# Fitting a helical minibinder to Schizosaccharomyces POP5

The chemical problem here is to cover a spread of aromatic and aliphatic side chains while accommodating the arginines and lysines around them. The target is Ribonuclease P/MRP protein subunit POP5 from Schizosaccharomyces, and the binder is an 87-residue minibinder that meets it mainly through helices 1 and 4. Every structure and binding outcome below comes from computation, and none is measured.

Target sequence: MVRFKSRYLLFEVLYPEAKEFFDYPTIPSDSSITTSSLSKIIRTMVAENFGDVGIGKVASSLTVKYFSPNTSTGILRVSRQHFRLAWAALVLIRELYGKPVIIRVVRVSGTIKKAELAAIERNKSEIHNISLMDEPIEV

Starting design: QSEEEEIWKKFLRAHLKALIELLEIFAKDNPKYKKVIKALESLLSSVDSAEKEEIKEELKEIKENLEELPEKPKAFIRDFIELILSQ

A model of the two together, with the target as the first chain:
């Protein structure tokens, strides 16, 4: 018997209009952004860019499990079979709440626990890097 | 061809478009980005007709020709391209 398997995409929302984007690519998002609002946006992107066939493949499995506005970090659950399509839809999101964005997937995991651990590790790394950078950086 | 290849090309086009749009923001102030943008646009225009291995070789070549950029932008673009190549 074959069990349904999921993939967990750890993603970051980046704001390219930020003054020091390449130095501090992860800045806080609008506090009104929720897992529900992101799930709807991602489903819309799939439907608009990949049609009824695309949305049919991911609709039942696609859920934003986690999003932290303070770190602009989220976790998207999707089927193992179709996760690259959901990943493409994330990347095609170019604006959130009136601000230009780029969304990148930084880890693909087979369990939510591994994705959560990776998110914690990245947040610690970002805090450390910020404290080490005292000088302006050229773009 | 195969459904897998078609999905991979959708994945690739999404990433190329996102990277191009990102770099256009910075090209206003730094013309060094224009060379990379043109290379990415050329690749994007050929995705549908090109073989996967040809696309991967062109991505590797673009990655190797980033030396005119400052280190942080160069690292960002390199990591972005490596992500595409890993899939």
């Amino acid at each position: 018997m074959v069990r349904f398997k999921s993939r967990y995409l750890l993603f970051e929302v980046l704001y390219p209009e930020a003054k020091e984007f390449f130095d501090y690519p992860t800045i806080p998002s609008d506090s009104s952004i929720t897992t529900s609002s992101l799930s709807k946006i991602i489903r819309t992107m799939v439907a608009e860019n990949f049609g009824d066939v695309g949305i049919g493949k991911v609709a039942s499995s696609l859920t934003v499990k986690y999003f932290s506005p303070n770190t602009s970090t989220g976790i998207l659950r999707v089927s193992r079979q179709h996760f690259r399509l959901a990943w493409a839809a994330l990347v095609l999101i170019r604006e959130l709440y009136g601000k230009p964005v780029i969304i990148r997937v930084v880890r693909v995991s087979g369990t939510i626990k591994k994705a959560e651990l990776a998110a914690i590790e990245r947040n610690k790394s970002e805090i450390h890097n910020i404290s080490l950078m005292d000088e302006p950086i050229e773009v | 061809q195969s459904e897998e290849e078609e999905i991979w090309k959708k994945f690739l086009r999404a990433h190329l478009k996102a990277l191009i749009e990102l770099l256009e923001i910075f090209a206003k102030d730094n013309p060094k980005y224009k060379k990379v943008i043109k290379a990415l646009e050329s690749l994007l225009s050929s995705v549908d007709s090109a073989e996967k291995e040809e696309i991967k070789e062109e991505l590797k070549e673009i990655k190797e020709n980033l030396e005119e950029l400052p280190e942080k932008p160069k690292a960002f673009i390199r990591d972005f391209i490596e992500l595409i190549l890993s899939q």

Each round makes substitutions in the template, meaning the best design so far, and is judged against it.

## The aromatic loop and the helical face

Round 1 is K52E/F76Y. Binder Lys52, in helix 3, has no stable contact, while Phe76, in helix 4, packs against the target's strand residue Leu14 and loop residues Phe21 and Phe22. Upon these substitutions, the complex is predicted to form much less readily. Glu52 also makes no lasting contact, and Tyr76 trades target Phe21 for Arg104. The binder's Leu22 leaves target Pro16, and its Gln87 loses a hydrogen bond to target Arg84. The added hydroxyl may disturb the fit, but its effect cannot be separated from the charge reversal.

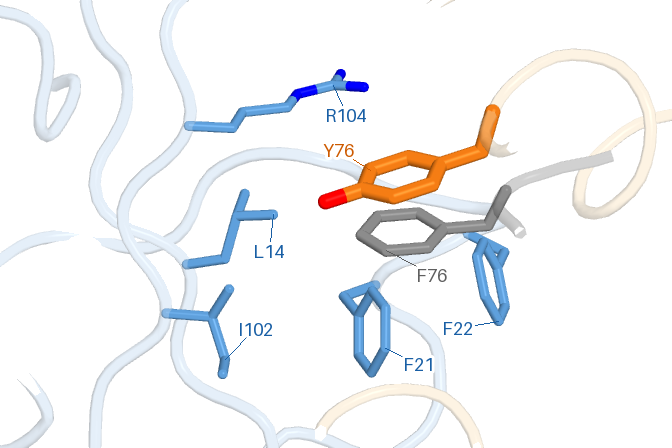
F76Y beside target Leu14, Phe21, Phe22 and Arg104, with the old side chain gray, the new one orange and target residues blue. In every panel, a dashed line is a polar contact in that particular model; a bond that most other predictions lack is treated as absent in the text.

Round 2 tries F11L/K72F. In helix 1, Phe11 rests on the target's helical Trp87; in helix 4, Lys72 only grazes target Phe22 and Asp23. Against the template, this variant loses heavily on predicted affinity. Leu11 touches target Arg84, Trp87 and Ala88, and Phe72 reaches Phe22 and Pro25, but binder Pro73 and Phe76 lose their contacts with target Phe22 and Phe21, respectively. Perhaps the new ring displaces its neighbours, or leucine covers tryptophan less well than an aromatic does.

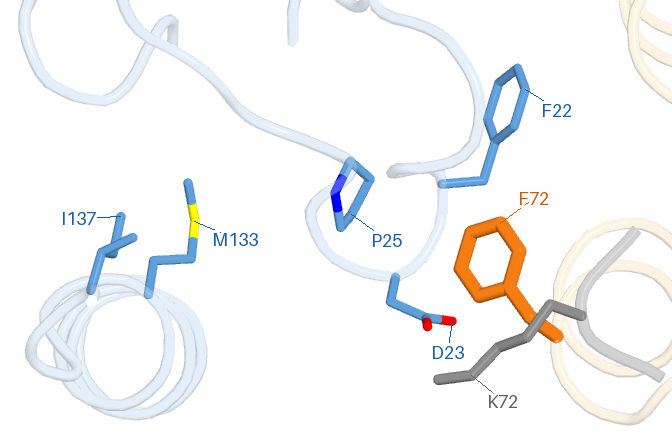
K72F with target Phe22, Asp23 and Pro25.

Round 3 makes K17Y/P73M. Lys17, in helix 1, brushes target Arg94, and Pro73 sits against target Phe22 and the terminal Val139. The variant should, by prediction, bind less tightly than the template. Tyr17 merely skims target Leu92, while Met73 keeps Phe22 but lets go of Val139. Swapping rigid proline for flexible methionine may loosen this corner, with little compensation from the tyrosine.

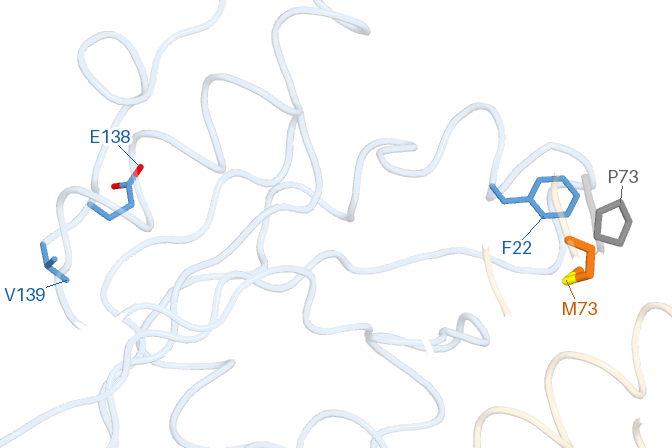
P73M with target Phe22, Glu138 and Val139.

Round 4 combines K10R/F76Y. Lys10, in helix 1, lies on target Phe50, and Phe76 on target Leu14, Phe21 and Phe22. In the modelled complex, this is a strongly affinity-reducing change. Arg10 keeps Phe50 and adds a hydrogen bond to the backbone of target Asn49. Tyr76 gives up Leu14 for Arg104, and binder Ala14 loses target Val91. The tyrosine shared with round 1 is a suspect on this template, and the extra hydrogen bond does not rescue the pair.

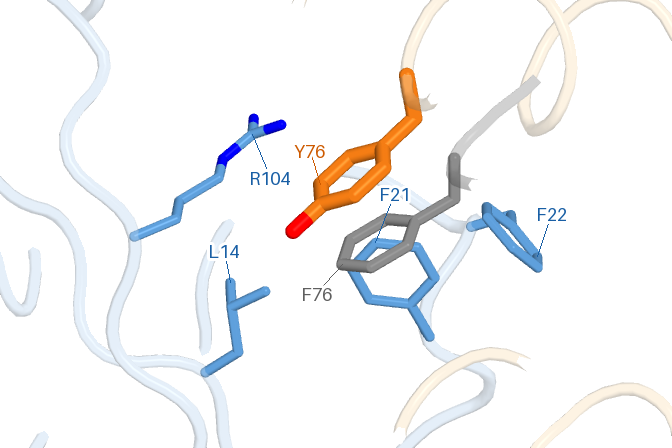
F76Y among target Leu14, Phe21, Phe22 and Arg104.

Round 5 is A14I/F26P, both in helix 1. Ala14 nestles against target Ala88, Val91 and Leu92, and Phe26 covers target Phe21, Phe22 and Val139. With these substitutions, the complex is expected to form far less readily. Ile14 retains Val91 and Leu92, while Pro26 keeps only Phe22. Proline removes an aromatic ring and a backbone NH that a helix normally uses, making it the likelier culprit.

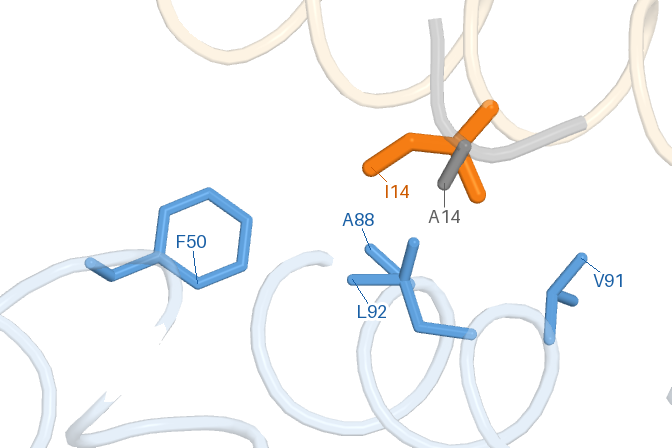
A14I facing target Phe50, Ala88, Val91 and Leu92.

## Around the target's Lys57 and Trp87

Round 6 brings E3F/P73A. Glu3, near the start of helix 1, forms a salt bridge with target Lys57, and Pro73 touches target Phe22 and Val139. The variant loses to the template by a wide margin in computed affinity. Phe3 lies against target Val53 and Lys57 without the charge pairing, and Ala73 hardly reaches Phe22. Either the missing salt bridge or the thinner packing could be responsible.

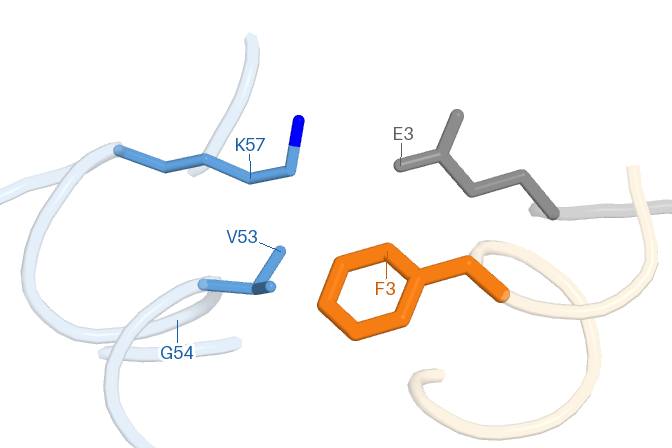
E3F near target Val53, Gly54 and Lys57.

Round 7 tests E3R/K17R, replacing the glutamate paired with target Lys57 and the lysine that brushes target Arg94. This variant is predicted to bind much less tightly than the template. Arg3 puts a positive charge near Lys57, and Arg17 still barely meets Arg94. Repulsion plausibly contributes, with no new packing to offset it.

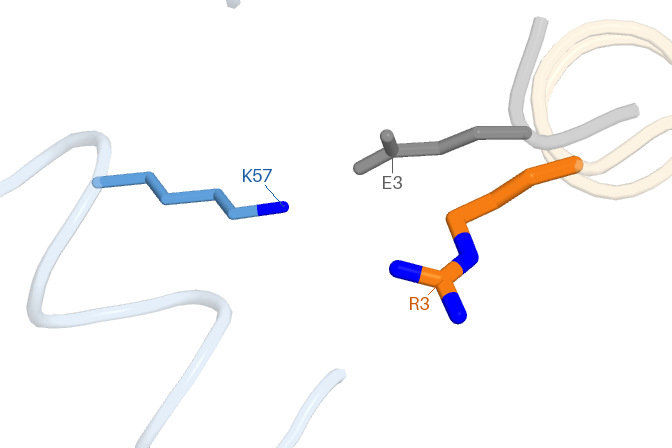
E3R next to target Lys57.

Round 8 pairs E3R/F11W, again replacing the partner of target Lys57, along with the ring on target Trp87. For the modelled complex, this is an affinity-enhancing change, and the variant becomes the template. Arg3 has no steady contact here, while Trp11 spans both target Arg84 and Trp87. A broad indole can lie against an arginine and a neighbouring aromatic at once. Since E3R also appears in round 7, tryptophan is the likelier source of the gain, though it is never tested alone.

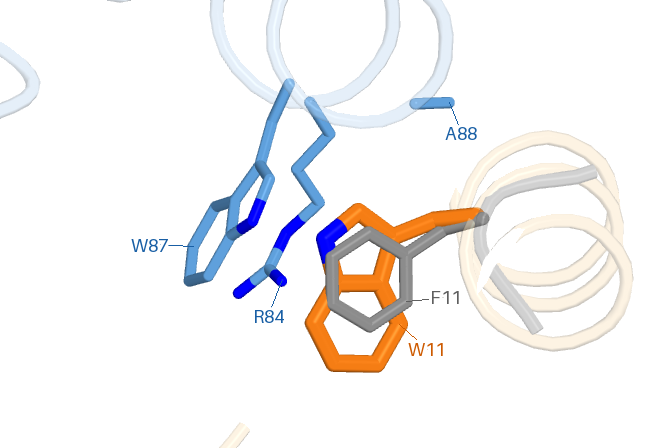
F11W with target Arg84, Trp87 and Ala88.

Round 9 applies W11F/P73A to this template, where Trp11 contacts target Arg84 and Trp87, and Pro73 contacts target Phe22. Upon this pair of substitutions, the modelled complex forms much less readily. Phe11 and Ala73 keep those same partners, although binder Ala14 loses target Val91. The contacts explain little of so large a drop; both side chains shrink, so they may simply bury less surface.

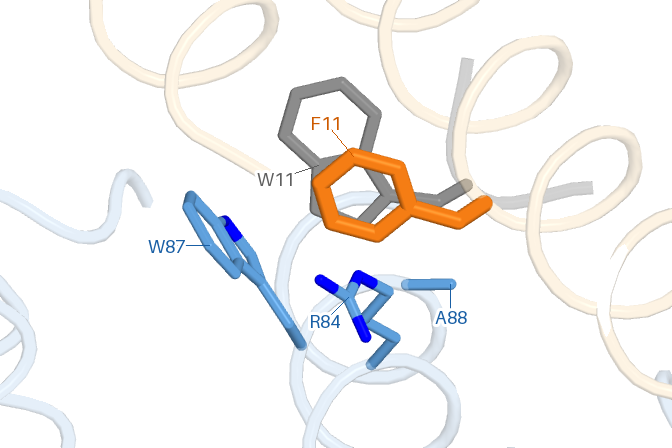
W11F with target Arg84, Trp87 and Ala88.

## Helix 4 and the middle of helix 1

Round 10 is F76Y/Q87P. Phe76 packs on target Leu14, Phe21 and Phe22, while the binder's last residue, Gln87, hydrogen-bonds to target Arg84 and leans on target Trp87. Against the template, the variant falls far behind on predicted affinity. Tyr76 touches only Phe22 and Arg104, and Pro87 scarcely meets Arg84. Proline has neither glutamine's reach nor its polar side chain, so weaker anchoring of the tail may compound the shift at position 76.

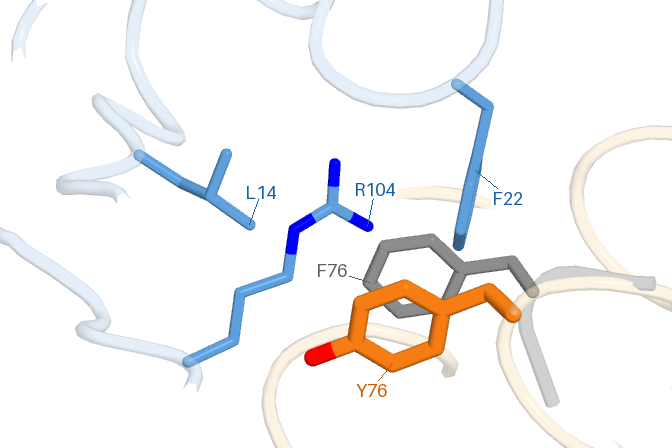
F76Y with target Leu14, Phe22 and Arg104, the old binder overlaid on the new pose.

Round 11 makes H15W/P73M. His15, in helix 1, hydrogen-bonds to target Trp87 and packs against it and Val91; Pro73 rests on target Phe22. The variant is expected to bind far less tightly than the template. It has no reliable modelled pose, so new contacts cannot be assigned. A tryptophan one turn from binder Trp11 might crowd the site, but the proline is also gone.

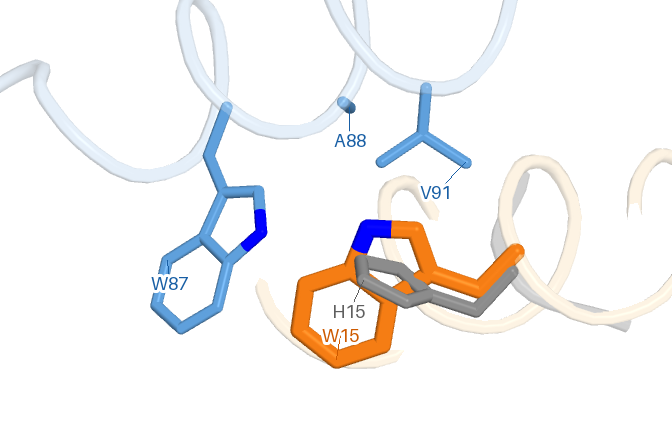
H15W near target Trp87, Ala88 and Val91, the variant overlaid on the earlier design's pose.

Round 12 tries F76H/L83I in helix 4, where Phe76 meets target Leu14, Phe21 and Phe22, and Leu83 meets target Trp87. This is computed to be a strongly affinity-reducing change. The binder shifts position: His76 keeps only Phe21, Ile83 stays on Trp87, and binder Lys72 loses a salt bridge to target Asp23. A smaller, more polar imidazole probably suits this greasy patch poorly, though isoleucine's branching could also strain the helix.

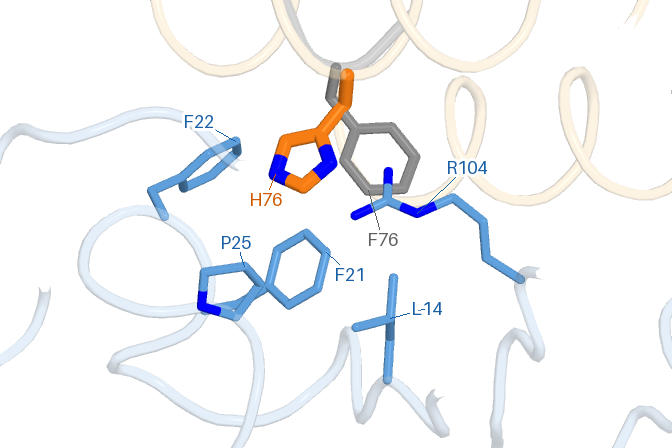
F76H among target Leu14, Phe21, Phe22, Pro25 and Arg104.

Round 13 introduces H15N/E21D in helix 1. His15 packs on target Trp87 and Val91 and hydrogen-bonds to the former, and Glu21 forms a salt bridge with target Arg94. With both substitutions, the complex is predicted to form more readily, so this becomes the template. Asn15 keeps the hydrogen bond without the packing, and Asp21 keeps the salt bridge. The binder's Trp8 gains target Arg84, its Lys10 the Asn49 backbone and its Leu22 target Leu14, although its Phe76 leaves target Phe21. Shorter side chains may let the helix settle better while preserving the polar links; neither can take the credit alone.

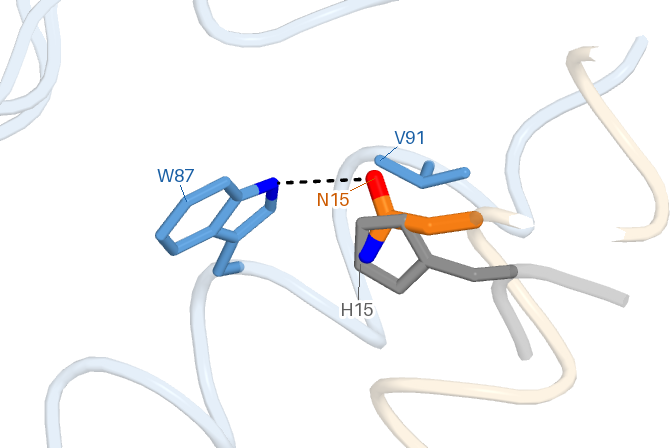
H15N beside target Trp87 and Val91.

Round 14 is W8Y/F76Y. Trp8, in helix 1, rests on target Arg84, and Phe76 now touches target Leu14, Phe22 and Arg104. Against the template, the variant roughly ties on predicted affinity and is not carried forward. Both tyrosines keep the old partners. Binder Asn15 gains packing on target Trp87 and Val91, while binder Phe80 loses target Arg104. Tyr76 may be tolerated here because the template's ring already lies against Arg104, so it need not move.

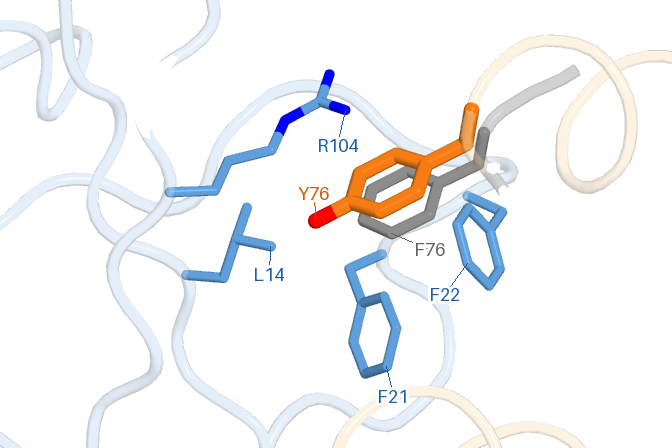
F76Y with target Leu14, Phe21, Phe22 and Arg104.

Round 15 combines A14I/F76Y. Ala14 contacts target Val91 and Leu92, and Phe76 contacts target Leu14, Phe22 and Arg104. By prediction, the variant should bind about as well as the template, which stays in place. Ile14 adds target Ala88, Tyr76 keeps its partners, and binder Phe80 again loses Arg104. There seems to be room for isoleucine on this template, which strengthens the suspicion against proline in round 5.

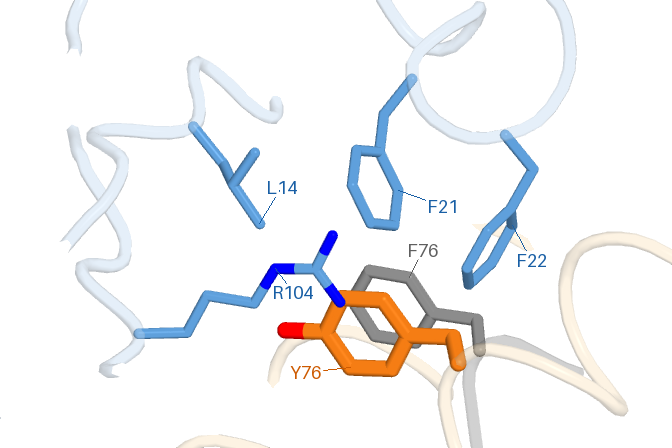
F76Y alongside target Leu14, Phe21, Phe22 and Arg104.

Round 16 makes I25V/Q87R. Ile25, in helix 1, packs on target Pro16 and hydrogen-bonds through its backbone to target Lys19. Gln87 lies against target Phe83, Trp87 and Val108, with a backbone hydrogen bond to Arg84. The pair is predicted to be a strongly affinity-reducing change. No trustworthy pose emerges, so any explanation is tentative: valine may fall short of Pro16, and the new arginine may be repelled by target Arg84.

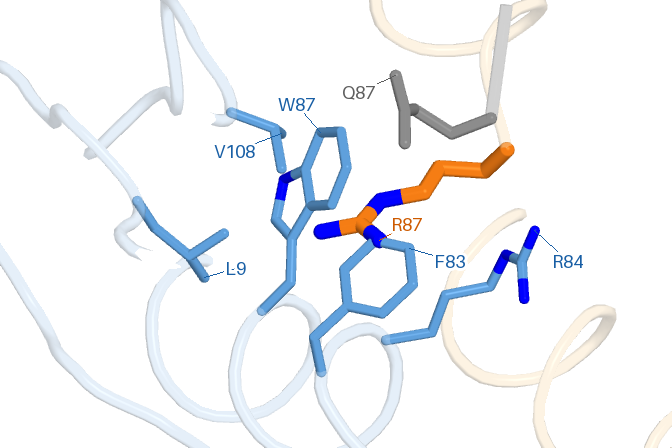
Q87R near target Phe83, Arg84, Trp87 and Val108, the variant overlaid on the earlier design's pose.

## The interface as a whole

The best design is the round 13 template, carrying E3R/F11W/H15N/E21D. It is predicted to bind far better than the start, with a confidently modelled interface.

Final design: QSREEEIWKKWLRANLKALIDLLEIFAKDNPKYKKVIKALESLLSSVDSAEKEEIKEELKEIKENLEELPEKPKAFIRDFIELILSQ

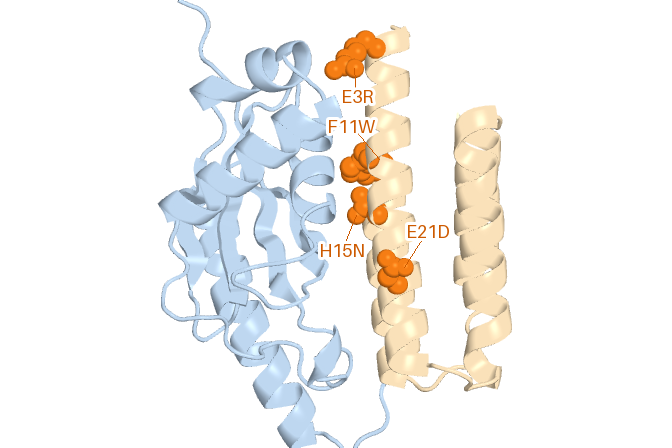
The whole final complex, with the target pale blue, the binder pale orange and side chains that differ from the start as orange spheres.

On the target's helical face, the predictions favor a large aromatic at binder position 11, spanning target Arg84 and Trp87. They also favor a compact hydrogen-bonding residue at 15 together with a short acid at 21, facing target Trp87 and Arg94, respectively. Position 8 appears to accept tryptophan or tyrosine, and position 14 alanine or isoleucine. Arg3 may be only a passenger, since it sits near target Lys57 in the final model.

Across the target's loop and strands, the predictions favor keeping the binder's hydrophobic Leu22, Ile25, Phe26, Pro73 and Phe76, with Leu83 and Gln87 holding the tail against target Trp87. Tyrosine at 76 is tolerated only on the final template, with no predicted gain.

The substitutions to be wary of are proline at 26, proline or arginine at 87, tryptophan at 15, histidine at 76 and replacements for Pro73. Each appears only in pairs with lower predicted affinity, so the blame is shared. Extra contacts alone are a poor guide here, since several disfavored variants gain them while losing packing elsewhere.